Researcher: The target is the eukaryotic Sm protein F: MASAMPVNPKPYLNSLTGKSVLVKLKWGQEYRGYLVSLDSYMNIQLANAEEYFGGHYSGNLGEVLIRCNNILYIKGLEDDDEENESKE

The starting binder is an antibody Fv: VH: QVQLVQSGAEVKKPGASVKVSCKAFGYTFTDAMIHWVRQAPGQGLEWVGWIIPGYGVTRYAQKFQGRVTMTRDTSISTAYMELSRLRSDDTAVYYCARQPLHPGSSWLDYWGQGTMVTVSS VL: DIQMTQSPSSVSASVGDRVTIACQASQSIYKSLNWYQQRPGKAPQLLIYKASNLQSGVPSRFSGSGSGTDFTLTINSLQPEDFATYYCQQGYSSTYTFGGGTKLEIK

The two are predicted to dock like this:
Amino acid sequence: MASAMPVNPKPYLNSLTGKSVLVKLKWGQEYRGYLVSLDSYMNIQLANAEEYFGGHYSGNLGEVLIRCNNILYIKGLEDDDEENESKE
Amino acid sequence: QVQLVQSGAEVKKPGASVKVSCKAFGYTFTDAMIHWVRQAPGQGLEWVGWIIPGYGVTRYAQKFQGRVTMTRDTSISTAYMELSRLRSDDTAVYYCARQPLHPGSSWLDYWGQGTMVTVSS
Amino acid sequence: DIQMTQSPSSVSASVGDRVTIACQASQSIYKSLNWYQQRPGKAPQLLIYKASNLQSGVPSRFSGSGSGTDFTLTINSLQPEDFATYYCQQGYSSTYTFGGGTKLEIK
Repeated sequence: MASAMPVNPKPYLNSLTGKSVLVKLKWGQEYRGYLVSLDSYMNIQLANAEEYFGGHYSGNLGEVLIRCNNILYIKGLEDDDEENESKE
Repeated sequence: QVQLVQSGAEVKKPGASVKVSCKAFGYTFTDAMIHWVRQAPGQGLEWVGWIIPGYGVTRYAQKFQGRVTMTRDTSISTAYMELSRLRSDDTAVYYCARQPLHPGSSWLDYWGQGTMVTVSS
Repeated sequence: DIQMTQSPSSVSASVGDRVTIACQASQSIYKSLNWYQQRPGKAPQLLIYKASNLQSGVPSRFSGSGSGTDFTLTINSLQPEDFATYYCQQGYSSTYTFGGGTKLEIK
């Protein structure tokens, strides 16, 4: 339940819609793609998603649906200019 | 080669609505975002909003909230912008522009030719 | 919204001159700053993306630099076709904003 945390995550996630994001899963996968939607359970959908394992590119998966409970953290990809530039 | 082709000029009265189209050529329409940007005569560029055609997701500049609707028809690779309750200060050239939908893209690489919308009594 | 301030609003220069145009963001946008050229009566065209990368087909006399809040566009050895209006645009936020523009006129 979001009330166990001091911050409501839905307004933050909505502010990331239409931006390039980095999504780190609890299980070690990392996805870099565009946040195109989120549902009422805070599951997210990425477009043109690239998958990374241990910092190593493993492929473009295209469209990816990620369940909220698998997410360790999510942030804007532009917040790391060096990482963001290396993808261009 | 990528090209965005917009509908022709419009003349409208205050209070009316206008719907401008933007047809995409030379790429898979759902692989990029479409932005709308306007320019009043003699003025600078003003961002109106964007749509992600594959998903229908939109975001609008706050000054246009409640008056603008962006839609698309993916079967004909066309984006639309509708602006309602027109006022004389909505007179501008309206551009559509493409943003590639890949990680790290945040720029408008191809632009339509512009559509002049004139709002006068 | 992130405010983008361009200076100067206009500049007068001769063919062969070096011109520098500044753009300042109201908060850090890292390197998410793009430059566009607009010739009279034409749509804008992307010139530089991510602060310093030249778009395909853009002459090497154009260069961009900066990060954070302060950015510059430099045109070395102006050519007749460079007389246009230049706009910066931040791409950091999901809601884009443009600078006010810099009109480059022939002296």

Where do they meet?

Modeller: The heavy chain covers the target's strand residues around Y34 and V36 and reaches N14 in a helix. The light chain meets target K19 and an acidic stretch that includes E78 and D79. Numbering is sequential along each chain, not by an antibody scheme. Every structure and outcome here is computed, with nothing measured.

Researcher: What do heavy-chain S105->G and light-chain Y30->S do together?

Modeller: The mutant ranks about the same, so the start remains the working design. Heavy-chain position 105 hydrogen-bonds to target Y34 through its backbone, which glycine can also do. Light-chain position 30 trades packing against target D79 for a hydrogen bond to the E78 backbone, while light-chain K31 stops packing against target E85. The gains and losses may cancel.

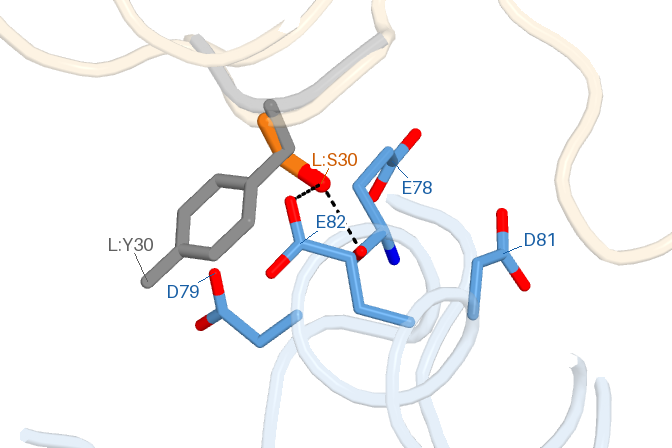
Light-chain Y30->S, with the old side chain gray, the new one orange, and target E78, D79, D81 and E82 blue. The close-ups each come from a single predicted structure, whose polar contacts are dashed; only those that persist from model to model count as bonds in the text.

Researcher: And heavy-chain R59->H alone?

Modeller: Predicted binding is far weaker. The arginine hydrogen-bonds to the backbone of target N14, whereas with histidine the antibody has no reliable placement. Histidine is shorter and mostly uncharged, so it plausibly cannot make that link.

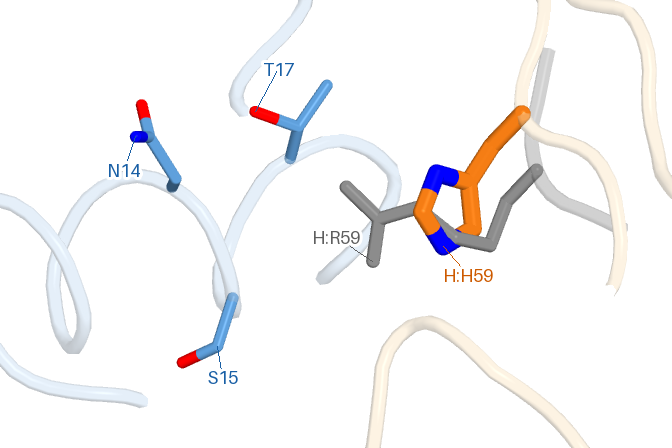
Heavy-chain R59->H beside target N14, S15 and T17.

Researcher: What about heavy-chain P103->I, in CDR-H3?

Modeller: The modelled interface improves, and this becomes the working design. Proline rests against target R32 and E50. Isoleucine keeps both and adds G33, although heavy-chain M33 loses its contact with target Y34. The branched hydrophobic side chain probably covers this strand surface more fully.

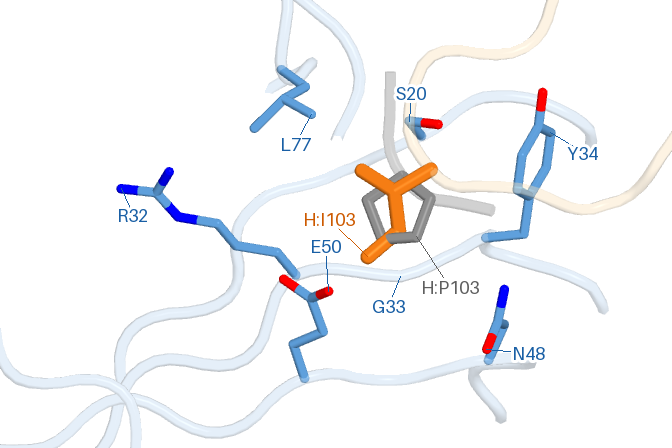
Heavy-chain P103->I among target R32, G33, Y34 and E50.

Researcher: Suppose we pair heavy-chain V57->T with light-chain S94->T.

Modeller: That ranks better, and both swaps are carried forward. In CDR-H2, valine only grazes target T17, V36 and S37, while the similarly sized threonine brings a hydroxyl and hydrogen-bonds to the V36 backbone. In CDR-L3, position 94 gives up a bond to the backbone of target S15 and lies against G18 as well as K19. This mutant alone cannot divide the credit.

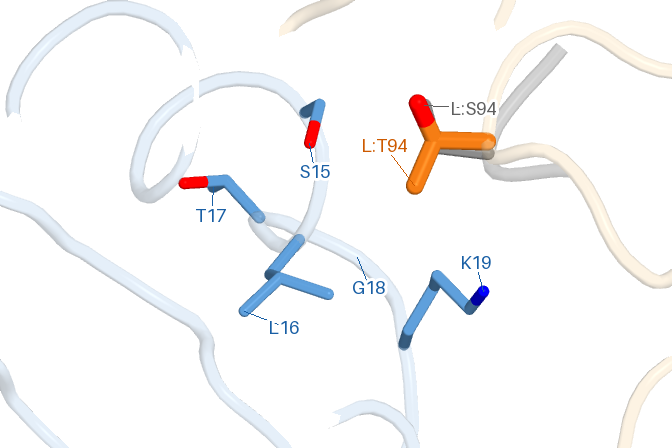
Light-chain S94->T alongside target S15 through K19.

Researcher: How does heavy-chain Y55->M fare with heavy-chain R59->H?

Modeller: It ranks far worse, with no dependable bound arrangement. In the working design, heavy-chain Y55 sits against target V36 and Q45 and hydrogen-bonds to E63, a bond methionine cannot donate. But R59->H, at the link to target N14, is already very damaging alone, so the methionine's share is unknown.

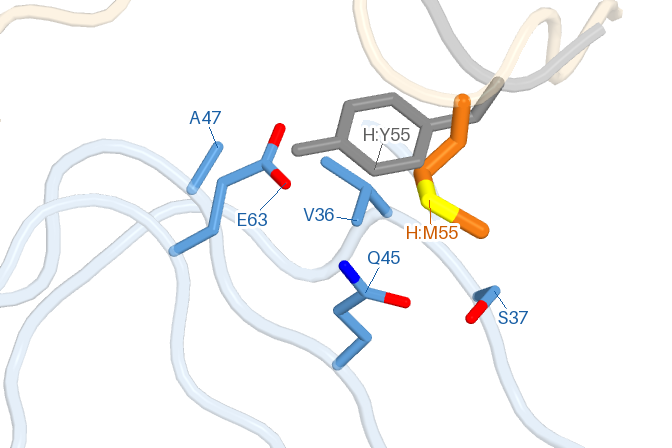
Heavy-chain Y55->M near target V36, Q45 and E63.

Researcher: What happens with heavy-chain Q99->K and S105->D?

Modeller: The modelled interface deteriorates. Both CDR-H3 positions keep their hydrogen bonds to target Y34, and lysine even adds packing there, so the contacts don't explain the decline. One possibility is the cost of partly shielding charged groups from water beside that ring.

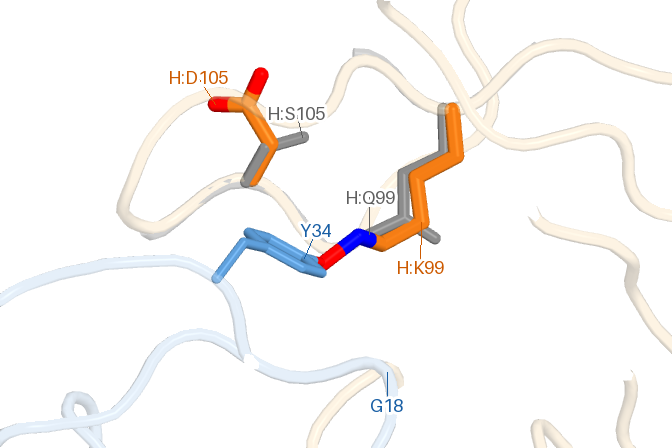
Heavy-chain Q99->K and S105->D with target G18 and Y34.

Researcher: And heavy-chain I52->V with R59->K, both in CDR-H2?

Modeller: Binding is predicted to be weaker. Valine still touches target V36, and lysine still bonds to the backbone of target N14. Valine's smaller surface or the loss of arginine's broad guanidinium group could make those contacts less effective, but neither swap is isolated.

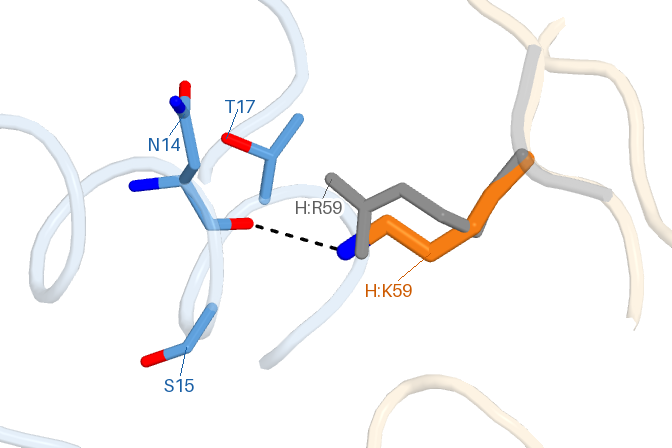
Heavy-chain R59->K next to target N14, S15 and T17.

Researcher: What comes of heavy-chain G104->H plus light-chain Y30->N?

Modeller: This mutant ranks worse. Glycine's backbone bond to target S20 gives way to histidine packing against L77. Heavy-chain H102 gains a backbone bond to target Y34, but heavy-chain Q99 loses its bond there, and heavy-chain I103 leaves target E50. Light-chain position 30 goes from packing against target E78 to bonding with its backbone. The changes along CDR-H3 suggest that histidine disturbs the loop, though the light-chain swap may contribute.

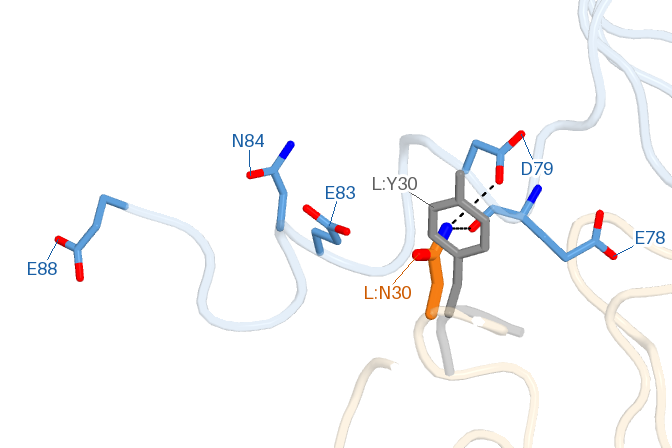
Light-chain Y30->N with target E78, D79, E83, N84 and E88.

Researcher: How about heavy-chain Q99->N and S105->I?

Modeller: Predicted binding is stronger, and both join the working design. Asparagine keeps the hydrogen bond to target Y34, and isoleucine keeps the backbone bond to the same residue. The new contacts lie elsewhere, with light-chain T94 now meeting target L16 and T17. A shorter amide and a greasier neighbour may let the antibody settle differently, but their separate effects are unknown.

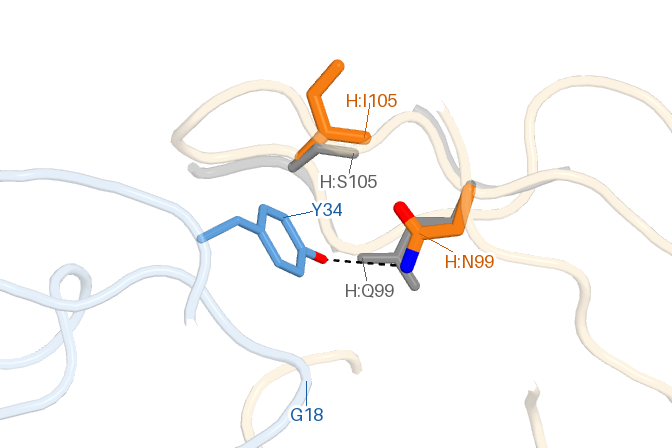
Heavy-chain Q99->N and S105->I beside target G18 and Y34.

Researcher: What do light-chain K31->Y and Y92->N give?

Modeller: The modelled interface deteriorates sharply. Position 31 is marginal either way, brushing target E85 before and D81 after. Position 92 keeps its backbone bond to target K19 but loses its packing against E78 and D79 and its hydrogen bond to D79. The antibody shifts, and heavy-chain L101 comes off target V36. Losing the tyrosine at 92 seems the likelier cause, since asparagine has neither its reach nor its flat surface.

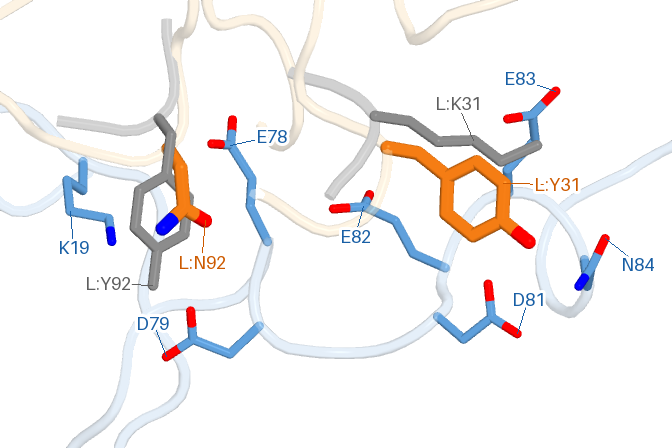
Light-chain K31->Y and Y92->N near target K19, E78, D79 and D81.

Researcher: What if light-chain T94->S restores the serine?

Modeller: The ranking is essentially unchanged, and threonine stays. Threonine lies along target L16, T17, G18 and K19, while serine packs only against K19 but bonds to the S15 backbone. The two arrangements appear interchangeable. That hints that heavy-chain V57->T supplies the earlier paired gain, although the surrounding design now differs.

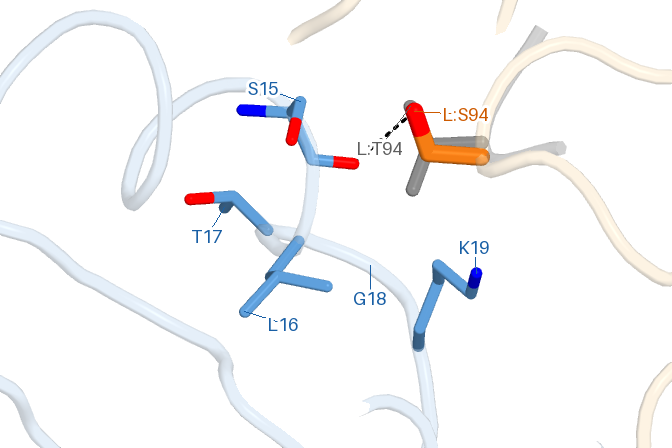
Light-chain T94->S alongside target S15 through K19.

Researcher: And heavy-chain N99->E with P100->L?

Modeller: The pair ranks worse. Glutamate still hydrogen-bonds to target Y34, and leucine, like proline, hardly reaches it. Light-chain T94 loses its packing against target L16, T17 and G18, gaining a bond to the T17 backbone. Either the new charge or the loss of proline's rigidity might alter how the loops sit.

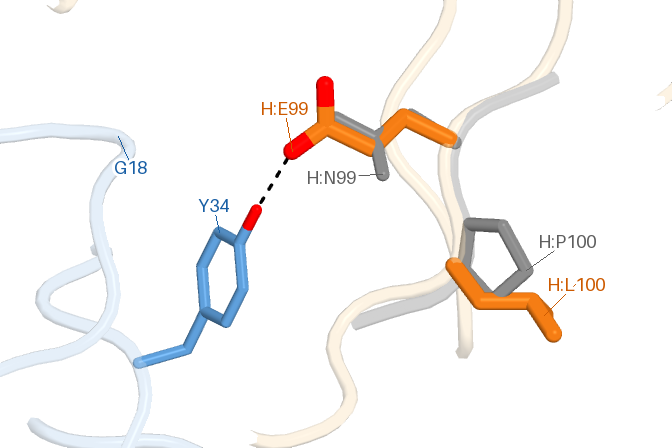
Heavy-chain N99->E and P100->L with target G18 and Y34.

Researcher: How do heavy-chain L101->Y and light-chain Y30->M do?

Modeller: Expected binding is much weaker, and no trustworthy complex emerges. The leucine normally nestles against target Y34 and V36, with its backbone bonded to N48, while light-chain Y30 contacts target D79 and E82. Since position 30 accepts serine in an earlier pair, I suspect tyrosine is too bulky at heavy-chain 101, but the pairing leaves that open.

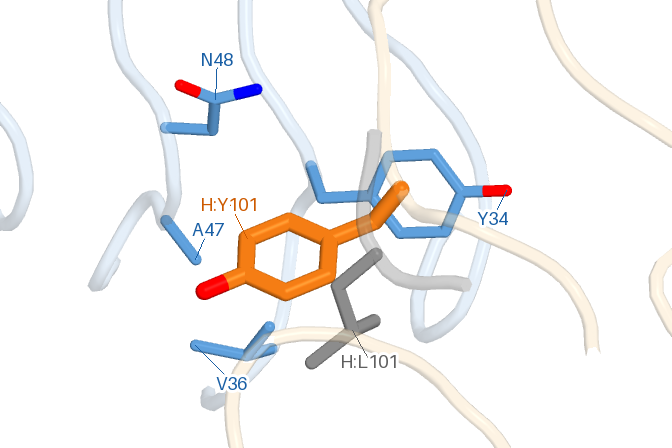
Heavy-chain L101->Y among target Y34, V36, A47 and N48.

Researcher: What about heavy-chain W50->Y with I103->M?

Modeller: It ranks far worse and cannot be placed on the target with confidence. Heavy-chain W50 covers target T17 and G18, and heavy-chain I103 covers target R32, G33 and E50. Tyrosine offers a smaller ring and methionine a more flexible chain, so either could loosen the fit.

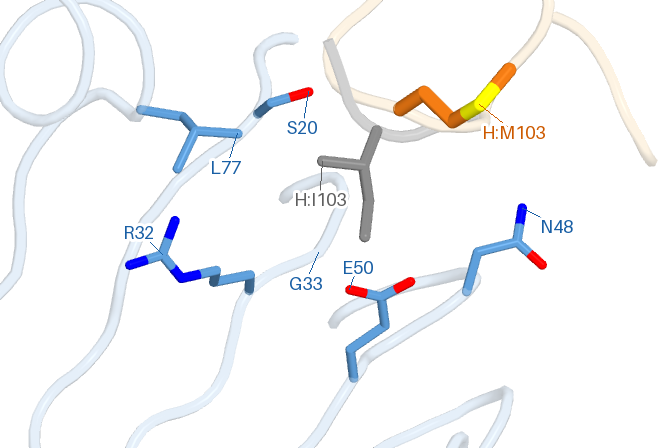
Heavy-chain I103->M, overlaid on the working design's pose, with target R32, G33 and E50.

Researcher: And heavy-chain G104->L by itself?

Modeller: Predicted binding is far weaker. Glycine's backbone hydrogen-bonds to target S20, whereas the leucine mutant finds no convincing way to sit. Together with the histidine mutant, this suggests that the loop has little room for a large side chain here, or needs a backbone shape that glycine adopts most easily.

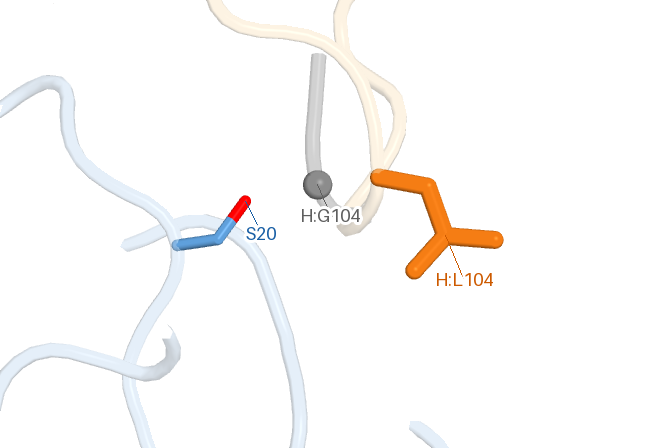
Heavy-chain G104->L beside target S20.

Researcher: Which design ranks best overall?

Modeller: The one carrying heavy-chain V57->T, Q99->N, P103->I and S105->I, with light-chain S94->T. It ranks far better than the start, and its interface is predicted with moderate confidence. Its sequence is: VH: QVQLVQSGAEVKKPGASVKVSCKAFGYTFTDAMIHWVRQAPGQGLEWVGWIIPGYGTTRYAQKFQGRVTMTRDTSISTAYMELSRLRSDDTAVYYCARNPLHIGISWLDYWGQGTMVTVSS VL: DIQMTQSPSSVSASVGDRVTIACQASQSIYKSLNWYQQRPGKAPQLLIYKASNLQSGVPSRFSGSGSGTDFTLTINSLQPEDFATYYCQQGYSTTYTFGGGTKLEIK

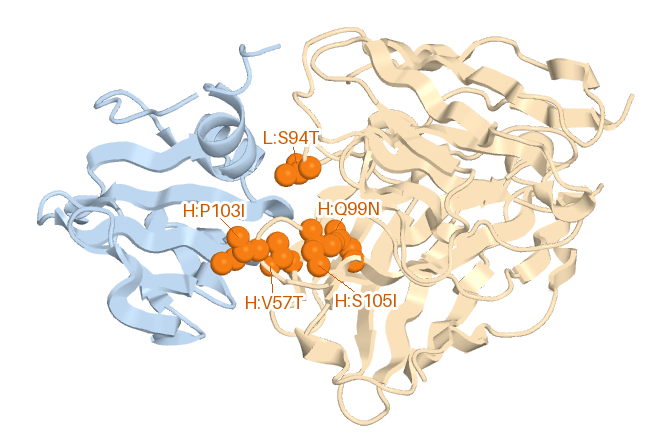
The whole final complex, with the target pale blue, the binder pale orange, and side chains that differ from the start as orange spheres.

Researcher: So what does this target want from a binder?

Modeller: The predictions favor a CDR-H3 fitted closely to the strands around target Y34. That means branched hydrophobic residues at heavy-chain 101 and 103, and glycine at 104, where the backbone bonds to target S20. A short neutral amide at heavy-chain 99 and isoleucine at 105 are favored as a pair.

In CDR-H2, they favor hydrogen bonds to the target's backbone, from heavy-chain R59 to N14 and from heavy-chain T57 to V36, with heavy-chain W50, I52 and Y55 supplying packing. Light-chain 92 appears to need tyrosine's reach to target E78 and D79, while light-chain 94 takes serine or threonine.

The clearest things to avoid are histidine at heavy-chain 59 and leucine at heavy-chain 104, each of which ranks far worse on its own. Charges at heavy-chain 99 or 105, extra bulk at heavy-chain 101, and smaller residues at heavy-chain 50 or light-chain 92 also look unfavorable, though that evidence comes only from paired swaps.